User: How can a nanobody cover a site on Streptosporangiales Lsr2 that mixes oily side chains with charges and exposed backbone?

Target: MANQPLYTLIDGEPVLSHEAVALLIDMPPETVRAEWQRQAAQGEPGMTLPDSWVKRGKRIRKEVAAALGHEPGMKEAVDHLAAKARAS

Starting nanobody: EVQLVESGGGLVQPGGSLRLSCAASGFSFNWFSSIGWVRRAPGKGEELVARINLDTGSTSYADSVKGRFTISADISKNTAYLQMNSLRVEDTAVYYCARIPVRWIGVGDVPDYWGQGTLVTVSS

Modelled complex:
Amino acid sequence: MANQPLYTLIDGEPVLSHEAVALLIDMPPETVRAEWQRQAAQGEPGMTLPDSWVKRGKRIRKEVAAALGHEPGMKEAVDHLAAKARAS
Amino acid sequence: EVQLVESGGGLVQPGGSLRLSCAASGFSFNWFSSIGWVRRAPGKGEELVARINLDTGSTSYADSVKGRFTISADISKNTAYLQMNSLRVEDTAVYYCARIPVRWIGVGDVPDYWGQGTLVTVSS
Repeated sequence: MANQPLYTLIDGEPVLSHEAVALLIDMPPETVRAEWQRQAAQGEPGMTLPDSWVKRGKRIRKEVAAALGHEPGMKEAVDHLAAKARAS
Repeated sequence: EVQLVESGGGLVQPGGSLRLSCAASGFSFNWFSSIGWVRRAPGKGEELVARINLDTGSTSYADSVKGRFTISADISKNTAYLQMNSLRVEDTAVYYCARIPVRWIGVGDVPDYWGQGTLVTVSS
């Protein structure tokens, strides 16, 4: 039932869903949502990624760059990872 | 604890220059955060004057400051900068460094953490 797009563009900048963030760090979307909810319940005004998640994101960025032959932007990386997930 | 600490404000004559710095702690610059400079002048609302995408390094500016202000970041130092040239009296404001996190679909640009601000006064 969750038919939301992975992102939309506002003035050329992507606005990401939790699903898109999950792709960029190779985690289940429910894990990303749960951590976001946990931080919100503690009064955090926005999500701060744990350092281990930042490291995962760097690894994923390197893998996408290798597949594409250049350093990806965030929108480009989401598109690549979503297409890859559909093919598997 | 997320903190943003601005420095570099002061009194300057019209046509002058200032460079603001923003040292961040409690998080590392990454794909999922942008850094912006927001100013608040007396009797006016908040204006996002400059923003840098930490993933691509791309920048954007409010029309009121294009060609005069330059935002940059040094990821290794977790620090962002705002170079302000050709300053005008109307640039007088408190300038805040802000973290602008990954946005959810349908939510606009909303800073989530702010510094204490640094006052810039442009006066002869």

Reply: Generally, by fitting nonpolar surfaces together while giving buried polar groups partners. All structures and binding effects here are computed rather than measured, and may be mistaken. Numbering runs sequentially along each chain, without an antibody scheme. Each round changes the reference, the best binder so far.

User: Binder Trp31, in CDR1, rests against target Leu24, Arg61, Met74 and Ala77. Does p.Trp31Tyr leave the target bound more firmly than the reference does?

Reply: No, less firmly, by prediction. No reliable binding arrangement emerges. The smaller ring may cover this patch less fully.

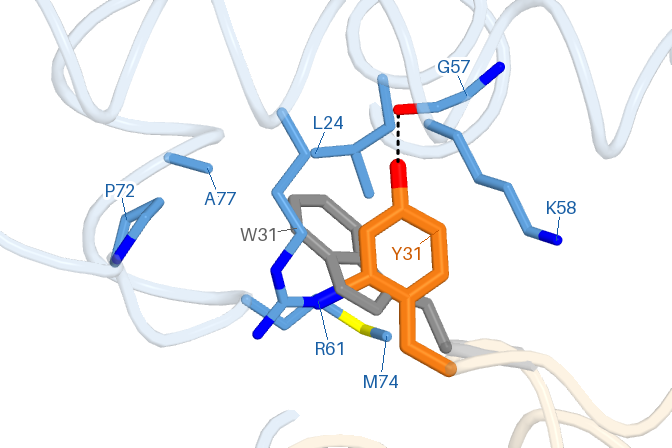
Binder p.Trp31Tyr, old side chain gray and new orange, with target Leu24, Arg61 and Met74 in blue. The close-ups each come from a single predicted structure, whose polar contacts are dashed; only those that persist from model to model count as bonds in the text.

User: In CDR3, binder Trp104 touches target His18, and binder Ile105 meets target Pro5, Val15 and Ser17. What does p.Trp104Ile + p.Ile105Pro do to the complex's strength?

Reply: Nothing notable is predicted, so the reference stays. Ile104 meets target Leu16 and Trp36, while Pro105 only grazes the target. Hydrogen bonding to target backbone appears at binder Arg103 and disappears at binder Arg99, so gains and losses may cancel.

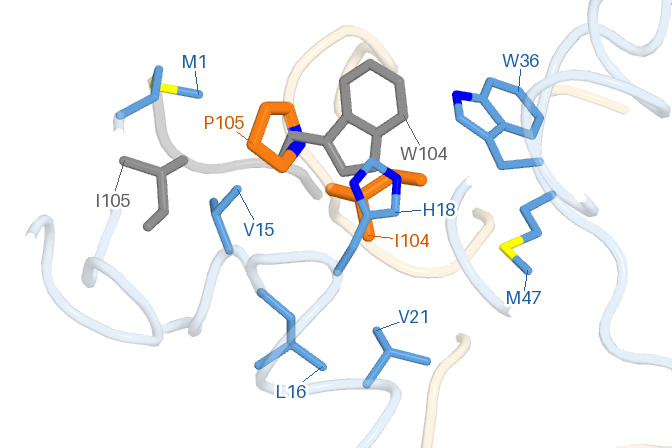
Binder p.Trp104Ile + p.Ile105Pro with target Val15, Leu16, His18 and Trp36.

User: Binder Phe32 nestles among target Val21, Leu24, Ile25, Leu49 and Met74; binder Asp55 forms a salt bridge and backbone hydrogen bond with target Arg61. Would you estimate that p.Phe32Ser + p.Asp55Ser strengthens, weakens or preserves binding?

Reply: Weakens, by this estimate. The binder's placement becomes uncertain. Lost nonpolar burial, lost charge pairing or both could be responsible.

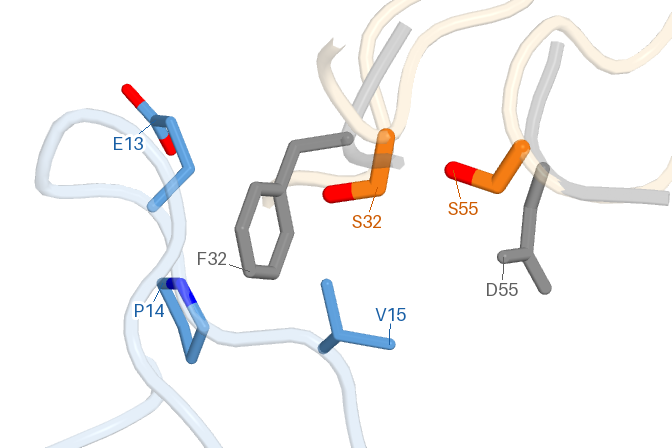
Binder p.Phe32Ser + p.Asp55Ser with target Glu13, Pro14 and Val15, the old binder overlaid on the new pose.

User: Binder Phe32 occupies that oily pocket, while binder Val102 brushes target Leu16. Does p.Phe32Thr + p.Val102Tyr hold the target more firmly?

Reply: No, less firmly in the prediction, with no dependable pose. Threonine may underfill the pocket or tyrosine may crowd its surroundings; their effects cannot be separated.

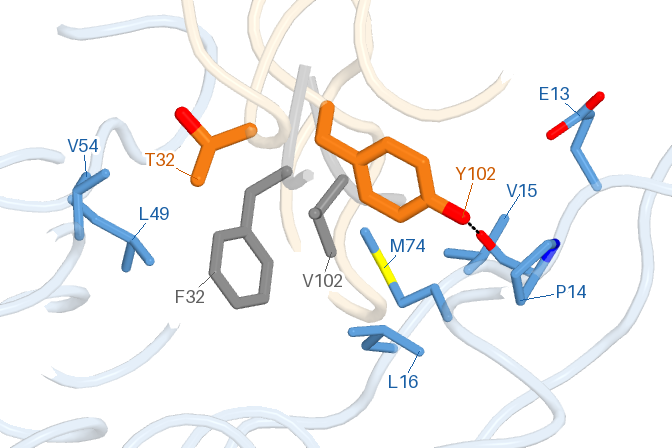
Binder p.Phe32Thr + p.Val102Tyr with target Leu16, Leu49 and Met74.

User: Binder Gly26 scarcely reaches target Thr48. How does p.Gly26Gln affect the complex?

Reply: It is predicted to weaken it, leaving the geometry unresolved. That faint contact explains little; perhaps the loop needs glycine's flexibility.

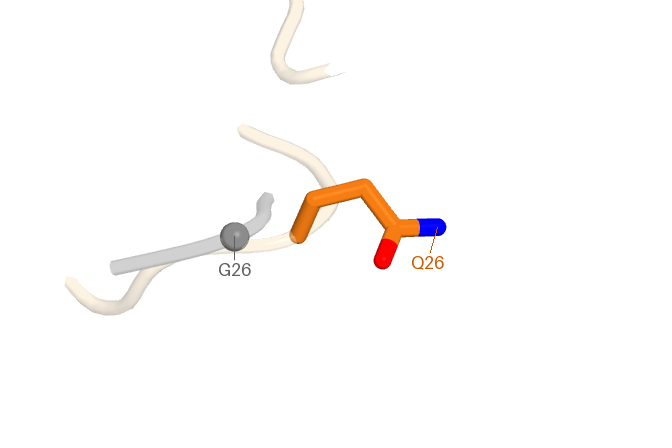
Binder p.Gly26Gln, the old binder overlaid on the new pose, with no target residue close enough to draw.

User: Binder Trp104 lies against target His18. Does p.Trp104Leu strengthen, weaken or preserve binding?

Reply: Preserves it, by this estimate, and the reference stands. Leu104 reaches target Trp36 and Met47, possibly offsetting contacts lost elsewhere with target Val21, Gly46 and the Met47 backbone.

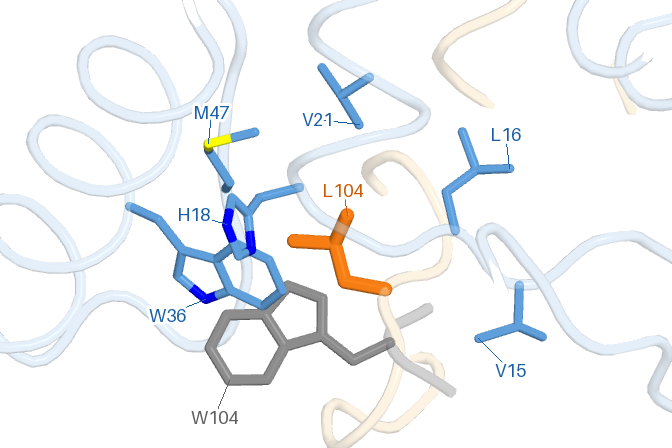
Binder p.Trp104Leu with target His18, Trp36 and Met47.

User: Binder Phe32 adjoins target Leu24, Ile25 and Leu49. Is the target held more firmly with p.Phe32Tyr?

Reply: No, a looser hold is predicted, without a convincing pose. The added hydroxyl probably lacks room or a polar partner in this pocket.

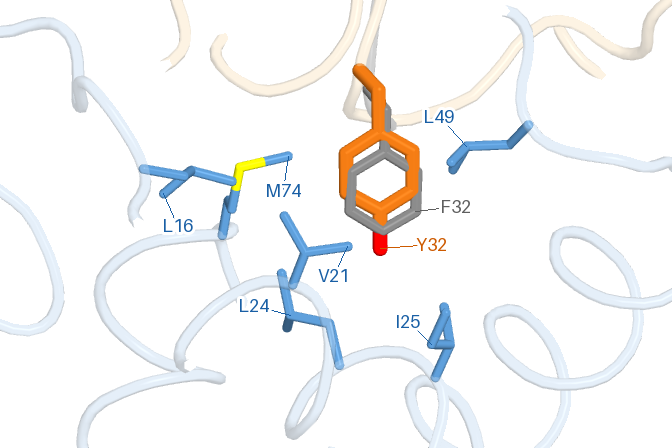
Binder p.Phe32Tyr with target Leu24, Ile25 and Leu49.

User: Binder Asp112 leans on target Pro45 and Gly46. What does p.Asp112Val do to binding strength?

Reply: Weakens it, as modelled. New contacts cannot be assigned, but branched, nonpolar valine may suit this loop's edge poorly.

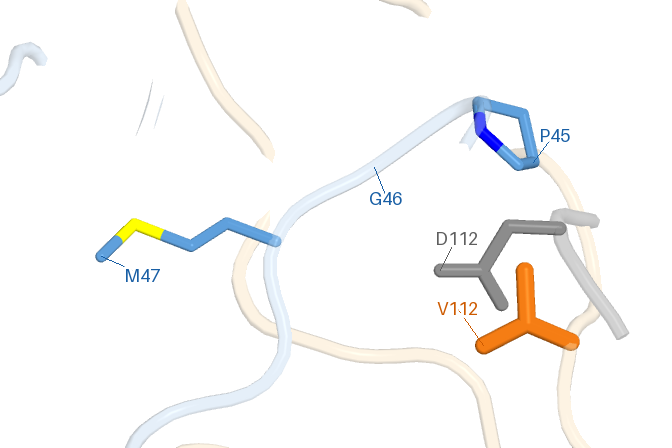
Binder p.Asp112Val with target Pro45, Gly46 and Met47.

User: Binder Tyr113 touches target Pro45 and hydrogen-bonds to target Glu44. What is your estimate for p.Tyr113Phe: stronger, weaker or preserved binding?

Reply: Weaker, by this estimate, with uncertain placement. Phenylalanine keeps the ring, suggesting that the hydroxyl's hydrogen bond matters in this reference.

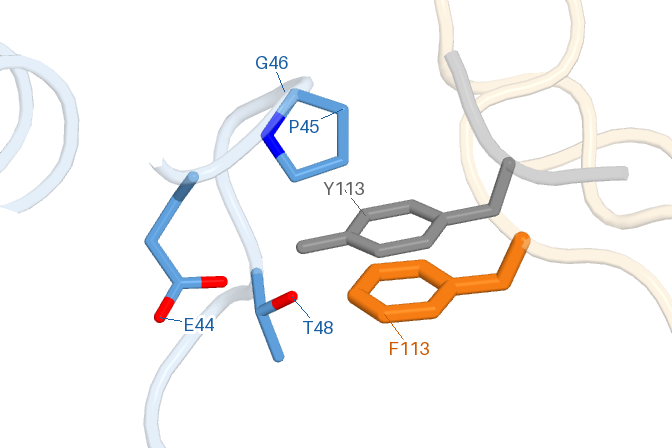
Binder p.Tyr113Phe with target Glu44 and Pro45.

User: Binder Trp31 covers target Leu24, Arg61, Met74 and Ala77. Does p.Trp31Ile give a firmer grip?

Reply: No, the predicted grip is weaker, and no clear pose emerges. Together with the tyrosine result, this suggests the patch favors tryptophan's broad surface.

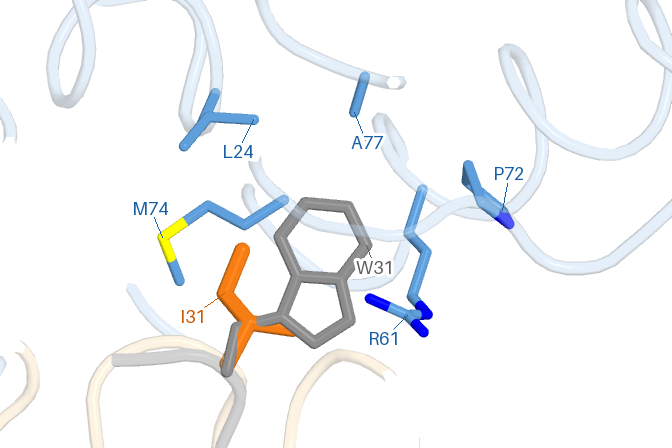
Binder p.Trp31Ile with target Leu24, Arg61, Met74 and Ala77.

User: Binder Arg99 hydrogen-bonds to the target's Thr48 and Met47 backbone. What does p.Arg99His do to the complex?

Reply: Weakens it, the prediction says. Its geometry is doubtful, but histidine may be too short to reach those partners.

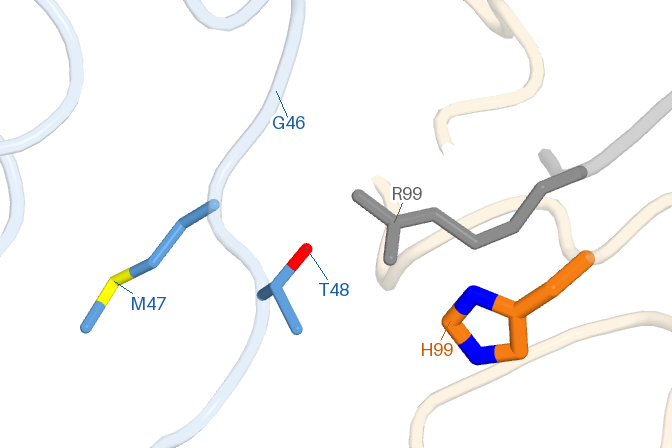
Binder p.Arg99His with target Gly46, Met47 and Thr48.

User: Binder Ser28 skims target Asp51, and binder Gly108 has no lasting target contact. Does p.Ser28Asp + p.Gly108Pro strengthen, weaken or preserve binding?

Reply: Strengthens it greatly, by this estimate, and both changes enter the reference. Asp28 has no consistent partner, and Pro108 only brushes target Pro45 and Gly46. The pose shifts, however: binder Trp31 gains target Gly73, and binder Phe32 trades target Val21 for Val54 and Gly57. Binder Asp55 loses its salt bridge, and binder Arg99 its bond to target Met47. Proline may stiffen CDR3 favorably, but neither change can be credited alone.

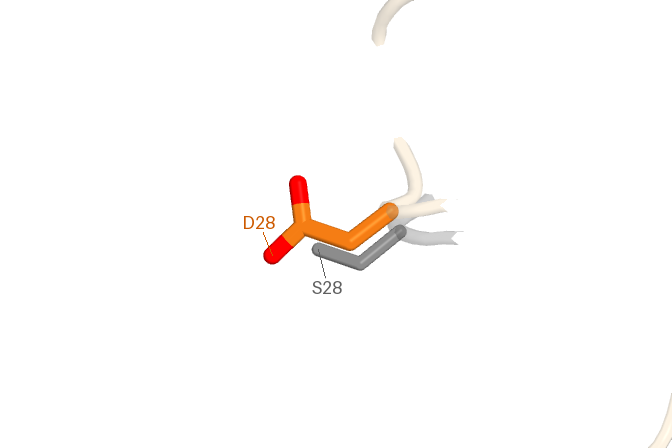
Binder p.Ser28Asp, the old binder overlaid on the new pose, with no target residue close enough to draw.

User: Binder Phe32 now contacts target Leu24, Ile25, Leu49, Val54, Gly57 and Met74. Does p.Phe32Val bind more firmly?

Reply: No, far less firmly, by prediction, with no trustworthy pose. Valine is nonpolar but probably too small to fill the pocket.

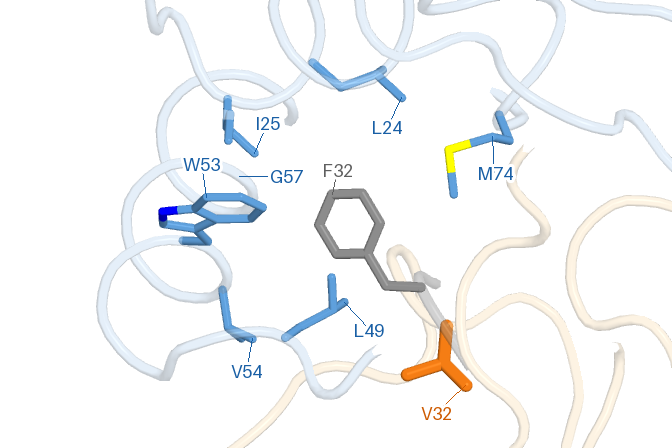
Binder p.Phe32Val with target Leu24, Ile25, Leu49 and Val54.

User: Binder Asn53, in CDR2, presses against target Glu13 and hydrogen-bonds to it. What does p.Asn53Ser do to the complex's strength?

Reply: Strengthens it in the prediction, so it joins the reference. Ser53 keeps the bond, binder Thr56 also bonds to target Glu13, and binder Val102 reaches target Leu49. The smaller side chain may let neighboring hydroxyls gather around the carboxylate.

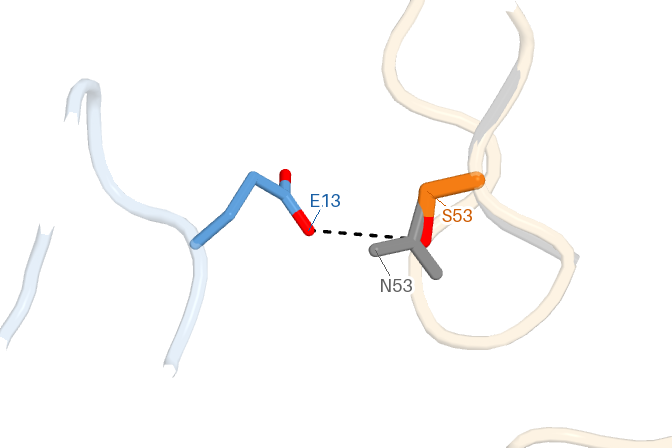
Binder p.Asn53Ser with target Glu13.

User: Binder Ile105 lies along target Val15, Leu16 and Ser17, pairing backbones with Leu16. Would p.Ile105Arg strengthen, weaken or preserve binding?

Reply: Preserve it, by this estimate; the reference keeps isoleucine. Arg105 retains the pairing and hydrogen-bonds to the target's Gln4 and Pro5 backbone. These bonds may merely compensate for lost nonpolar packing.

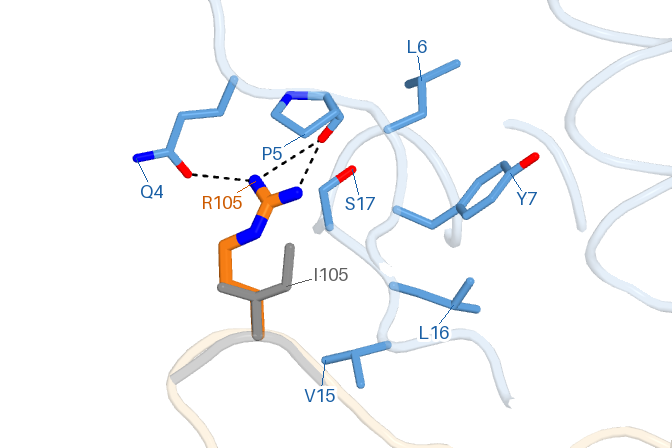
Binder p.Ile105Arg with target Gln4, Pro5, Leu16 and Ser17.

User: Binder Trp104 now touches target His18, Val21, Val32, Met47 and Leu49. Does p.Trp104Ile leave the target more firmly bound?

Reply: Yes, far more firmly, as modelled, and it is carried forward. Ile104 keeps only target Val21, while binder Pro108 settles against target Trp36 and Pro45. Less bulk may let the loop seat better. The earlier isoleucine, paired with Pro105, and leucine were both neutral before the pose shifted, so the benefit may depend on context.

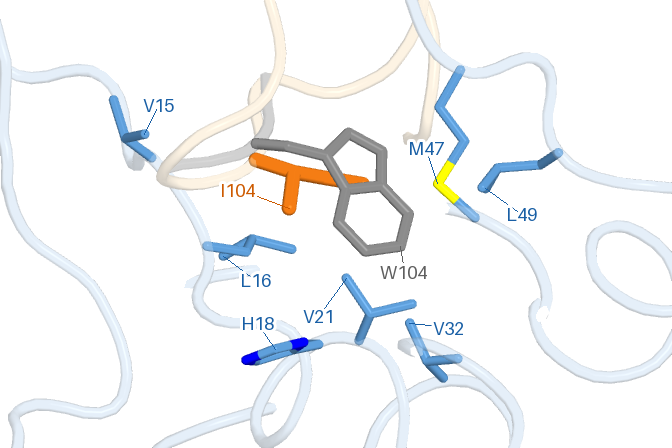
Binder p.Trp104Ile with target His18, Val21, Met47 and Leu49.

User: Binder Asp112 now touches and hydrogen-bonds to target Thr48. What does p.Asp112Gly do to binding?

Reply: It is expected to weaken it, so aspartate stays. Gly112 makes no sustained target contact. Like valine, it lacks a polar side chain, which may explain both results.

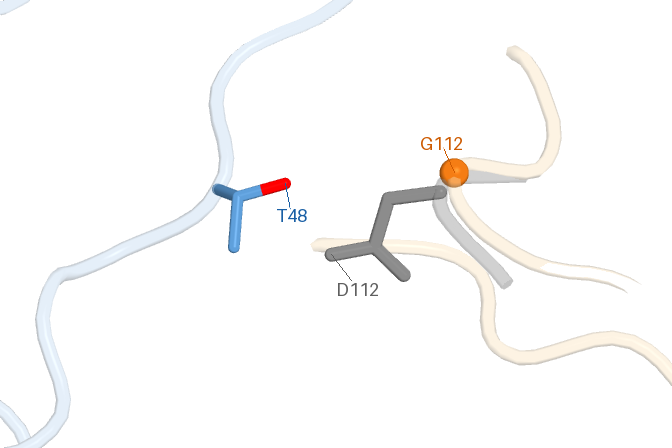
Binder p.Asp112Gly with target Thr48.

User: Which design ranks highest, and what does this target want?

Reply: The design with p.Ser28Asp + p.Asn53Ser + p.Trp104Ile + p.Gly108Pro, whose predicted binding is far better than the start's, with a confidently modelled interface.

Its sequence: EVQLVESGGGLVQPGGSLRLSCAASGFDFNWFSSIGWVRRAPGKGEELVARISLDTGSTSYADSVKGRFTISADISKNTAYLQMNSLRVEDTAVYYCARIPVRIIGVPDVPDYWGQGTLVTVSS

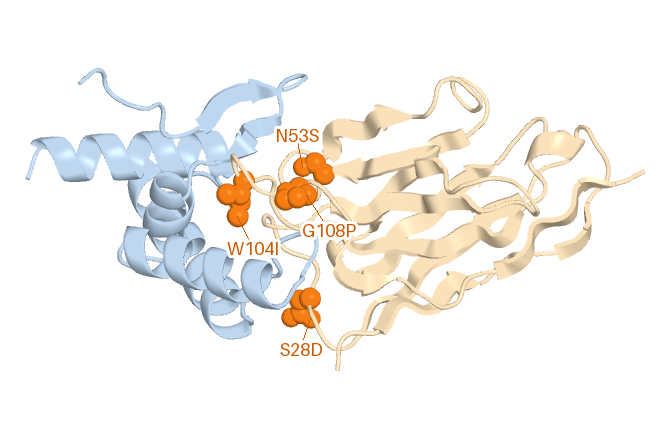
The whole final complex, target pale blue and binder pale orange, with side chains differing from the start as orange spheres.

The predictions favor aromatic anchors against the target's helices: broad tryptophan at binder position 31 and phenylalanine at 32. They favor small hydroxyl side chains around target Glu13, supplied by binder Ser53, Thr56 and Ser58. Binder Asp112 provides a polar partner for target Thr48, and binder Asp28 now forms a salt bridge with target Lys58, though its separate contribution is unknown.

In CDR3, the favored design pairs the backbones of binder Arg103 and Ile105 with target Leu16, sets compact, nonpolar Ile104 against target Val21, and rests Pro108 on target Trp36 and Pro45. Binder position 105 appears more tolerant.

The predictions discourage shrinking either aromatic anchor, adding a hydroxyl at binder position 32 or stripping polarity from 112. They also favor keeping binder Gly26, Arg99 and Tyr113, although each faced just one alternative, in the starting design.